# Notebook: an antibody Fv against an EthD family reductase

The target is a bacterial EthD family reductase, and the binder is an antibody Fv made of VH and VL.

Target sequence: MASLSVVYPRSPGATFDYDYYRTKHMPLVGQRWGDAGLTGGEALLGKFGPDGSQAPYFAIGIIHFDTSDSLRAALDGEHASEVIGDIRNFTDVQPIIQINERFVPEI

Starting binder, VH and VL: VH: QVQLVESGAEVKKPGSSVKVSCKASGGSGKFISYSWVRQAPGRGLEWMGRFKPETGATNYAQNFPGRVTITADKSTSTVYMELRSLTSDDTAVYYCARSRPFQGFEVWGQGTMVTVSS VL: AIRMTQSPSTLSASVGDRVTITCRASQTFFNYLAWYQQKPGKAPKLLIYDAKTLQSGVPSRFSGSGSGTEFTLTISSLQPDDFATYYCQQEDNDFLVTFGQGTRLEIK

Backbone model:
């Protein structure tokens, strides 16, 4: 099982349109990659640090795939340019994108 | 449709300041920024700083510490760049350029030649 | 700020040749790299953004590729109009912009 993480760091002067991200971008991800082995996803919207300080990230998107091969195929596929290109519609922040092995501990 | 028209060429003495203007027409939008980029004769492109109309935020290149100020007048859609404490090394063409996030500088002004000589 | 290094600094080629210009970044960043063409006395012209997306009105003989720290501009069949200097450009998350030092393409 594999996951793509997309992290949007906050910096001075940066902006992030949460409504577009929630209502346009994340649905687009599902529409374009839904047939590519997508098994789910979530977005963590930055609120505060534990001490009440400003959150260092606007958002963290996490997109789950059934295999690392299907995740790779989605990134290399025909829809990747549209999905990634949509980022400029909701933020001027360059995201940090990482491919992850998923580990779910028993807690 | 977006055009950037810069002010005319200038000749300046060392130690003085120059203020170049860039009037934008035909363009608006979300997350737009305006940058100043200079080019000394026979040399490469050097980014100086940017201004974001939506937030008023500015960012400056590290190699111009305290020498560059970028301002704007929203009523005239004009962005200004002031470079202080001029030396002959500041002789260059000064471009303004417009971008949207991650799309590079898609629109450029015609360039303003600034000559610094005694 | 990210440092950008282009190679070669000067390239001589003939009409019809396939040419490749490389841009290397000092750090890995997302694929938000742009390529520009500049002719003497003119402002730079945007050719490619997002590493491989061709700007409207740019001939299809231009293409971009690469990711991470290494990016390539390719001209598949060099034309006389392609004599120019080429620059790569990117920005970091502090909104600091860096250009490569340029590659002068001379046509034999």

Every structure and every effect on binding described here is computed, not measured: likely, perhaps, but untested.

## CDR-H3 and CDR-H1 of VH

Round 1 makes one edit to the starting design, VH Phe102Trp in CDR-H3 (residues are numbered straight along each chain). The substitution is predicted to reduce affinity for the target, by a plain margin. Phe102 lies against target residues Arg88, Asp92, Val93 and Gln94. The model can't settle Trp102 in a reliable position, so there are no new contacts to compare. Trp is larger than Phe, and the pocket as it stands may not accommodate the extra bulk. The starting design stays the best design so far.

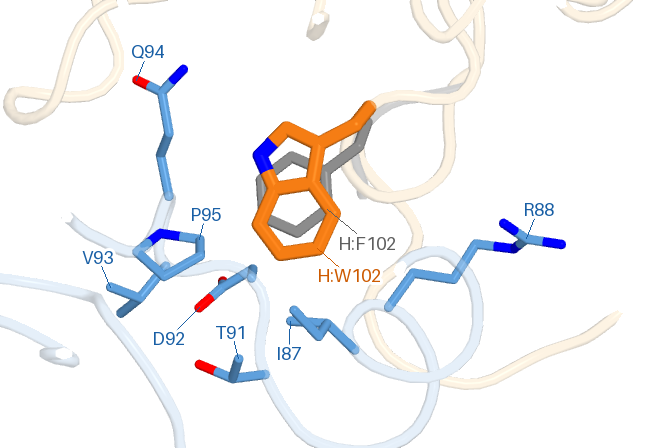
VH Phe102Trp, with the old side chain in gray, the new one in orange, and target residues including Arg88, Asp92, Val93 and Gln94 in blue. Here and below, any dashes link polar atoms that lie close in one sampled model; the text counts only contacts that most of the models share.

Round 2 moves to CDR-H1 with VH Phe31Leu. Were the binder to take on this edit, the expected result would be a large improvement in binding. Phe31 rests on the target's Thr15, Asn89, Phe90 and Thr91; Leu31 keeps all of these but Asn89. Nearby, VH Lys52 gains a hydrogen bond to Thr15 and VH Lys30 now also lies against Asp17, while VL Phe95 lets go of Gly13. A smaller, still greasy side chain probably suits this patch better than a bulky ring. Leu31 is carried forward.

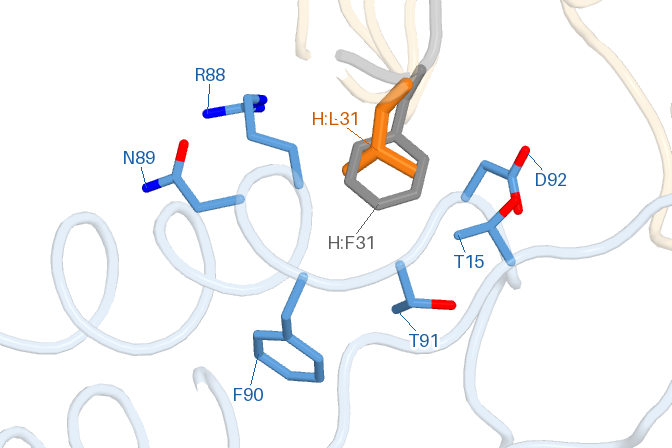
VH Phe31Leu beside target residues Thr15, Asn89, Phe90 and Thr91.

## CDR-L3 of VL, alone and with the VH loops

Round 3 tries VL Asn93Lys in CDR-L3. The edit is worth a look, because it is predicted to improve binding to the target, plainly though not hugely. The contacts don't explain why. Asn93 makes a backbone hydrogen bond to the target's Ser11 and lies against Gln94; Lys93 only grazes both. Elsewhere, VH Leu31 picks up Asp92, and VH Lys30 loses its packing against Asp17. Lys93 joins Leu31 in the best design so far.

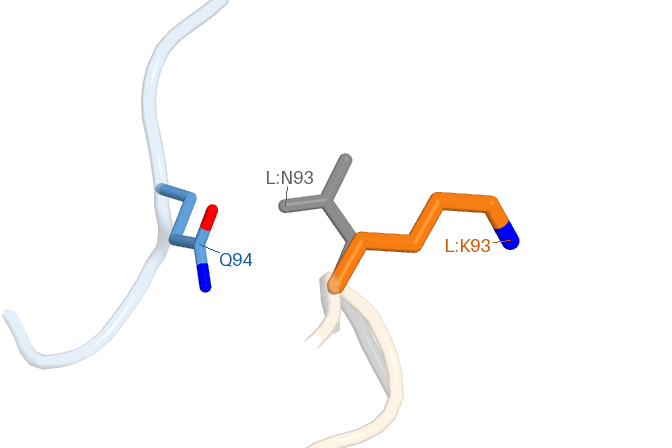
VL Asn93Lys beside target residue Gln94.

Round 4 combines three edits: VH Leu31Ile, VH Phe102Ile and VL Phe95Tyr. What this variant does to predicted binding, relative to the best design so far, is reduce it severely. Before the change, Leu31 touches Thr15, Asn89, Phe90, Thr91 and Asp92 on the target, Phe102 covers Arg88 through Gln94, and VL Phe95 sits on Ala14 and Asp92. Afterwards the model places none of the three new side chains with confidence. Because the edits came together, the loss can't be pinned on any one of them. All three are dropped.

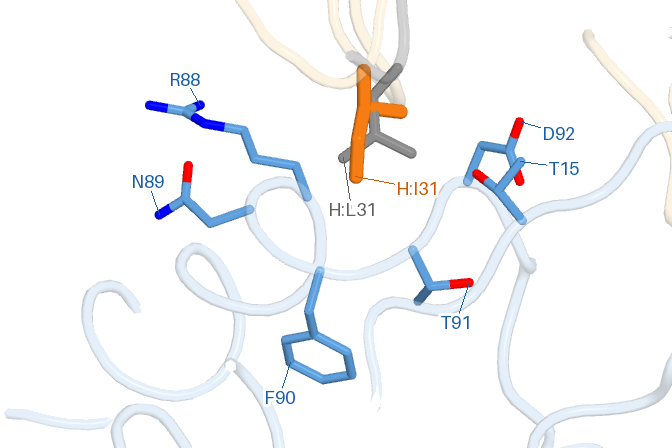
VH Leu31Ile, one of the edits in this round, beside target residues Thr15, Asn89, Phe90, Thr91 and Asp92.

## The target's Ile87 to Gln94 stretch

Round 5 returns to VH Phe102Trp, now in a binder that carries Leu31 and Lys93. Here the substitution is predicted to be neutral with respect to affinity for the target. Trp102 now has a clear position: it gives up Gln94, gains Ile87, and keeps Arg88, Asp92 and Val93. VH Thr55 also gains a hydrogen bond to the backbone of Gly13, and VH Glu54 reaches Thr15, but VH Pro101 loses Thr91 and VL Phe95 loses Ala14. These gains and losses may roughly cancel. Phe102 stays for now.

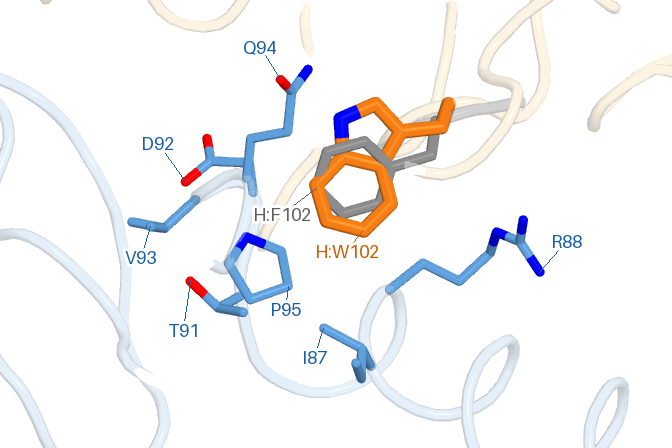
VH Phe102Trp beside target residues including Ile87, Arg88, Asp92, Val93 and Gln94.

Round 6 tests VL Val97Ile, near the end of CDR-L3. Were the binder to take on this edit, no change in binding would be expected. Neither Val97 nor Ile97 has a lasting contact with the target, and the swap adds just one small carbon group to a greasy side chain. The only loss is elsewhere, where VH Pro101 no longer touches Thr91. The edit isn't kept.

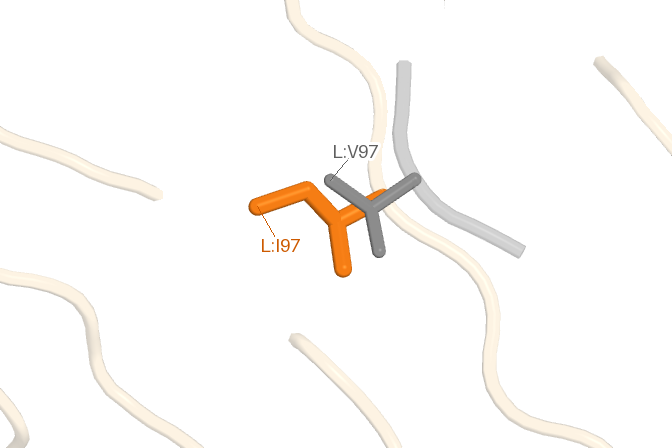
VL Val97Ile, with no target residue close enough to be drawn.

Round 7 makes three edits in CDR-H3: VH Phe102Trp, VH Gln103Glu and VH Glu106Asp. The set is worth a look, because it isn't predicted to move binding to the target, despite new contacts. Trp102 lies on Ile87, Arg88 and Pro95. Gln103 only packs against Arg88, whereas Glu103 also forms a salt bridge with it, as opposite charges allow. Residue 106 has no steady contact in either form. VH Arg100 gains a hydrogen bond to Asn89, and Pro101 loses Thr91. The best design so far is unchanged.

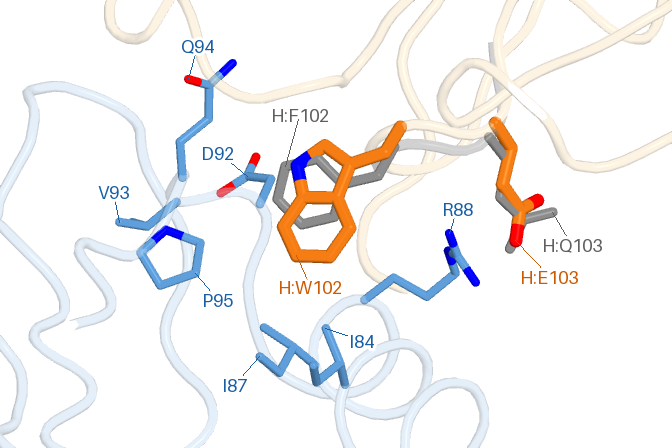
VH Phe102Trp and Gln103Glu beside target residues including Ile87, Arg88 and Pro95.

Round 8 keeps two of those edits and changes the third: VH Phe102Trp, VH Gln103Glu and VL Tyr32Ser, the last in CDR-L1. What this variant does to predicted binding, relative to the best design so far, is improve it plainly. Trp102 now spans Ile87, Arg88, Asp92, Val93 and Gln94, and Glu103 again pairs with Arg88. Ser32, much smaller than Tyr32, hardly meets Gln94. Thr55 and Arg100 on VH gain hydrogen bonds to Gly13 and Asn89, while VL Phe30 loses Ile97. The better contacts around Arg88 probably help, but no round separates the three edits. All three are carried forward.

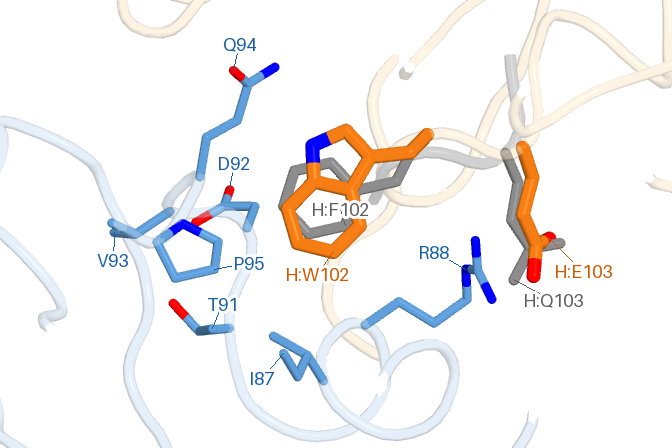
VH Phe102Trp and Gln103Glu beside target residues including Ile87, Arg88, Asp92, Val93 and Gln94.

## VL positions 95 to 97, and VH Pro101

Round 9 edits three neighbours in CDR-L3: VL Phe95Tyr, VL Leu96Ile and VL Val97Ile. Together, the substitutions are predicted to enhance affinity for the target, by a plain margin. Phe95 lies against Asp92. Tyr95 does the same and adds a hydrogen bond to that residue's backbone, which its polar hydroxyl group makes possible. Positions 96 and 97 have no steady target contact before or after. Tyr95 is therefore the likeliest contributor, though the trio was never split. All three join the best design so far.

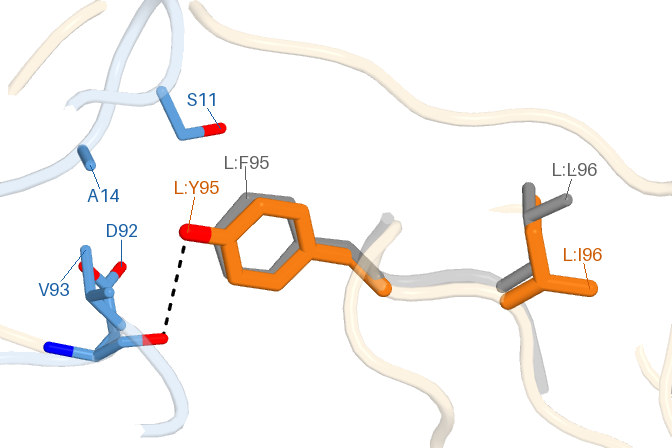
VL Phe95Tyr and Leu96Ile beside target residues Ser11, Ala14, Asp92 and Val93.

Round 10 strips the new side chain away with VL Tyr95Gly. Were the binder to take on this edit, the expected result would be a severe loss of binding. Gly95 has no side chain to offer, and both contacts with Asp92 go. The VH side suffers too: Lys52 loses its hydrogen bonds to Gly13 and Thr15, and Glu54 loses its own to Thr15. VL Phe29 gains Ile84 and Ile97, evidently too little to compensate. Tyr95 stays.

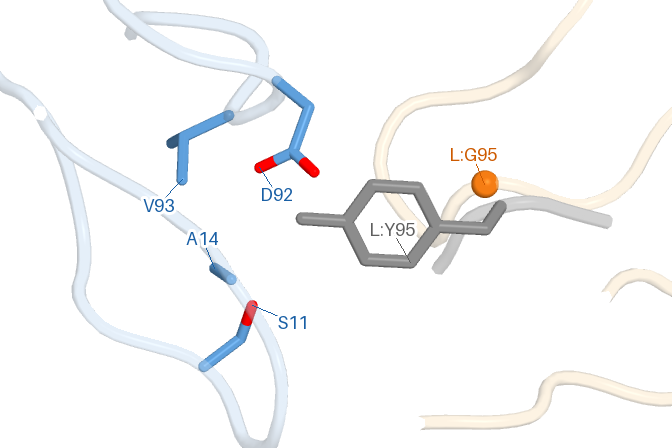
VL Tyr95Gly beside target residues Ser11, Ala14, Asp92 and Val93.

Round 11 turns to CDR-H3 with VH Pro101Glu. The edit is worth a look, because it is predicted to impair binding to the target severely. Pro101 packs against Arg88 and Asp92 and makes a backbone hydrogen bond to Arg88. Glu101 has no position the model trusts. A longer side chain may simply not fit where the compact Pro sits. Pro101 stays.

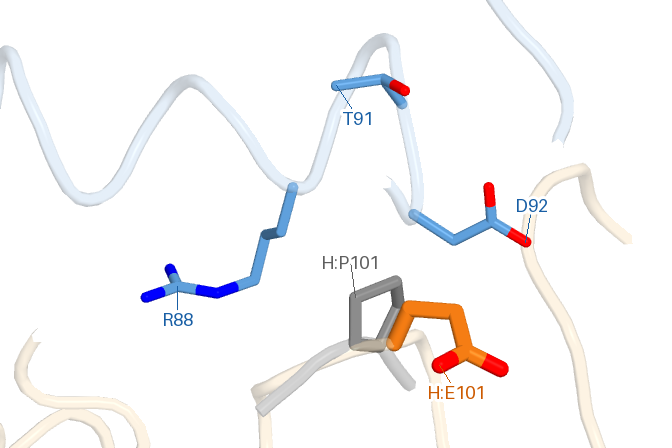
VH Pro101Glu beside target residues Arg88, Thr91 and Asp92.

Round 12 tries VL Tyr95Thr. What this variant does to predicted binding, relative to the best design so far, is reduce it by a large margin. Thr95 keeps a hydroxyl group but has no ring, and it makes no steady contact with the target. VH Lys52 and Glu54 again lose their hydrogen bonds to Thr15, and VL Phe30 loses Gln94. Polarity without the size of Tyr seems not to be enough here. Tyr95 is retained.

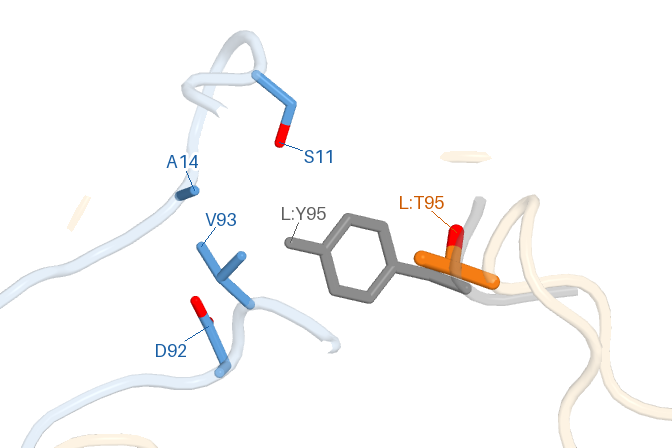
VL Tyr95Thr beside target residues Ser11, Ala14, Asp92 and Val93.

## CDR-H1 again, then the partners of Arg88

Round 13 tests VH Leu31Ile by itself. The substitution is predicted to be neutral with respect to affinity for the target. Ile31 keeps Thr15, Phe90, Thr91 and Asp92 and loses only Asn89. The two side chains are equal in size and equally greasy, which fits the result. Leu31 remains in the best design so far.

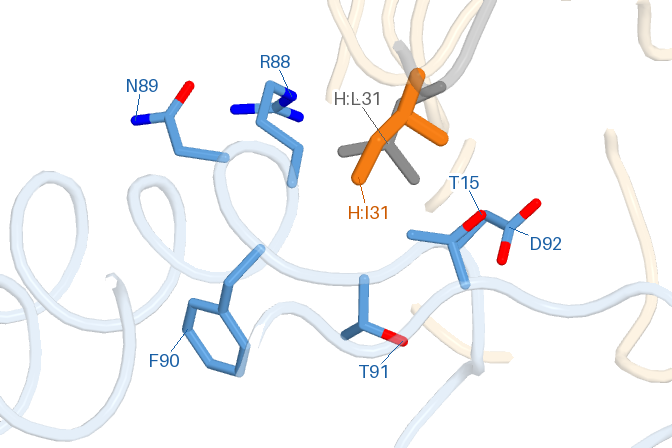
VH Leu31Ile beside target residues Thr15, Asn89, Phe90, Thr91 and Asp92.

Round 14 combines VH Glu103Met, VL Ser32Asn and VL Tyr95Arg. Were the binder to take on all three, a plain loss of binding would be expected. Met103 still packs against Arg88 but, having no charge, loses the salt bridge. Asn32 has no steady contact, where Ser32 had only a faint one. Arg95 swaps Tyr95's contacts for a salt bridge with Asp92. VL Phe29 gains Ile84, Gln94 and Pro95, while Trp102 loses Ile87 and VL Glu91 loses its backbone hydrogen bond to Gln94. The blame can't be divided among the edits, and none is kept.

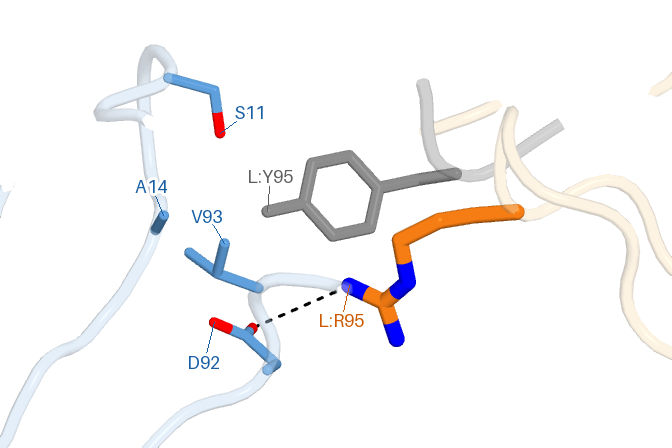
VL Tyr95Arg, one of the edits in this round, beside target residues Ser11, Ala14, Asp92 and Val93.

Round 15 makes VL Asp50Met in CDR-L2. The edit is worth a look, because it isn't predicted to move binding to the target, even though Asp50's salt bridge with Arg88 disappears and Met50 makes no steady contact. VH Pro101's backbone hydrogen bond to Arg88 is lost as well, while VL Ser32 gains one to Gln94. Glu103 also pairs with Arg88, which may be why Asp50 can be spared. Asp50 stays.

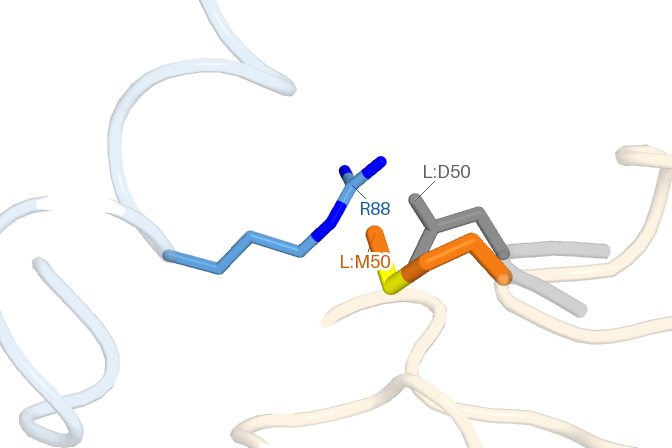
VL Asp50Met beside target residue Arg88.

Round 16 shortens a CDR-H3 side chain with VH Arg100Asn. What this variant does to predicted binding, relative to the best design so far, is reduce it plainly. Arg100 hydrogen-bonds to the backbone of Arg88 and to Asn89; Asn100 makes no steady contact. The shorter side chain probably can't reach. Arg100 stays.

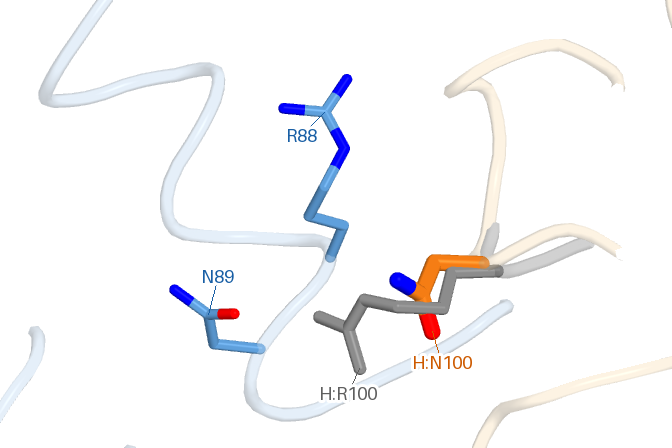
VH Arg100Asn beside target residues Arg88 and Asn89.

Round 17 replaces the large ring at the centre of CDR-H3 with VH Trp102Leu. The substitution is predicted to reduce affinity for the target severely. Trp102 covers Ile87, Arg88, Asp92, Val93 and Gln94, and Leu102 holds none of them. The backbone hydrogen bonds from VL Glu91 and Asp92 to Gln94 vanish too. Leu is likely too small to cover this surface. Trp102 stays.

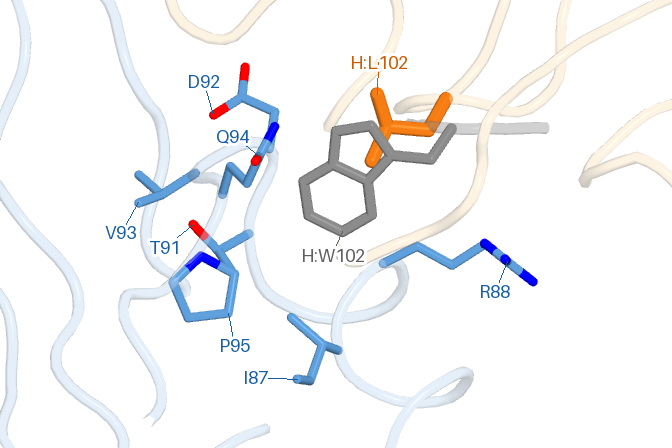
VH Trp102Leu beside target residues including Ile87, Arg88, Asp92, Val93 and Gln94.

Round 18 makes VH Pro101Tyr. Were the binder to take on this edit, a severe loss of binding would be expected. As with Glu at this position, the model finds no dependable place for Tyr101, so Pro101's contacts with Arg88 and Asp92 have no clear replacement. Glu and Tyr differ in charge but are both larger than Pro, which again points to limited room. Pro101 stays.

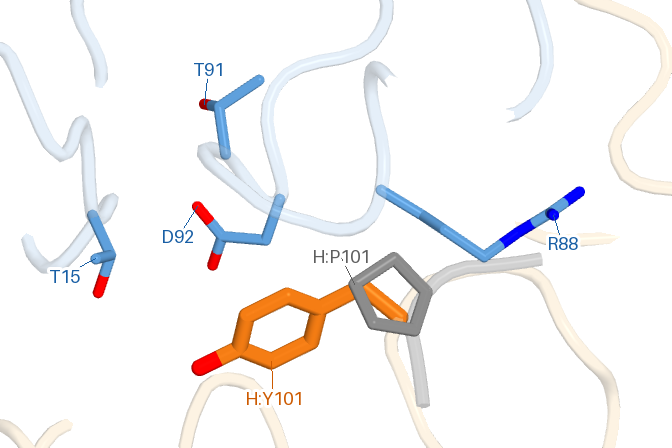
VH Pro101Tyr beside target residues Thr15, Arg88, Thr91 and Asp92.

## The complete interface

The best design overall is the one reached in round 9. It carries Leu31, Trp102 and Glu103 in VH, and Ser32, Lys93, Tyr95, Ile96 and Ile97 in VL. It is predicted to bind far better than the starting design.

Final binder, VH and VL: VH: QVQLVESGAEVKKPGSSVKVSCKASGGSGKLISYSWVRQAPGRGLEWMGRFKPETGATNYAQNFPGRVTITADKSTSTVYMELRSLTSDDTAVYYCARSRPWEGFEVWGQGTMVTVSS VL: AIRMTQSPSTLSASVGDRVTITCRASQTFFNSLAWYQQKPGKAPKLLIYDAKTLQSGVPSRFSGSGSGTEFTLTISSLQPDDFATYYCQQEDKDYIITFGQGTRLEIK

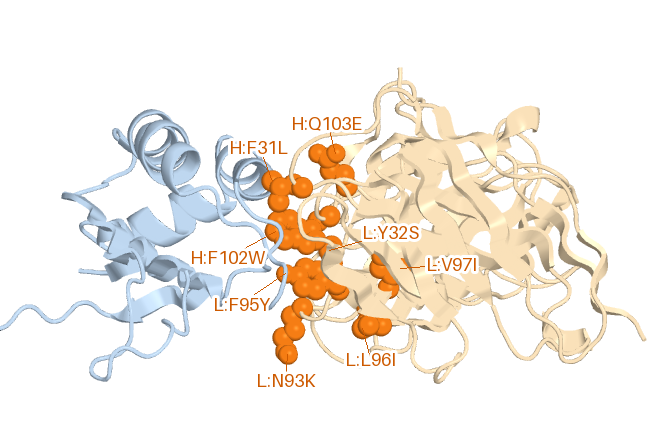
The whole final complex, with the target in pale blue, the binder in pale orange, and the side chains that differ from the start as orange spheres.

## What this target wants from a binder

The predictions favor a binder that grips the target's stretch from Ile87 to Gln94, with CDR-H3 at the centre. VH 102 wants a broad aromatic side chain. Phe and Trp both serve, and Trp's benefit seems to depend on the rest of the design; Leu is too small. VH 101 wants Pro, and larger residues are best avoided. VH 100 wants a long side chain that can hydrogen-bond, such as Arg. At VH 103, Glu can pair with the target's Arg88, though its own share of the gain was never isolated.

VH 31 wants a mid-sized greasy side chain: Leu is far better than Phe, and Ile matches Leu. VL 95 wants an aromatic ring, probably Tyr, while Gly and Thr cost a great deal. Lys at VL 93 helps for reasons the contacts don't show.

Some positions are more forgiving. VL 50 can lose its charge, at least while Glu103 is present, and Val or Ile serves equally at VL 97. VH Lys30, Lys52, Glu54 and Thr55 reach the target's Gly13, Thr15, Asp17 and Asp92 in the final model. They were never varied, so keeping them is prudent rather than proven.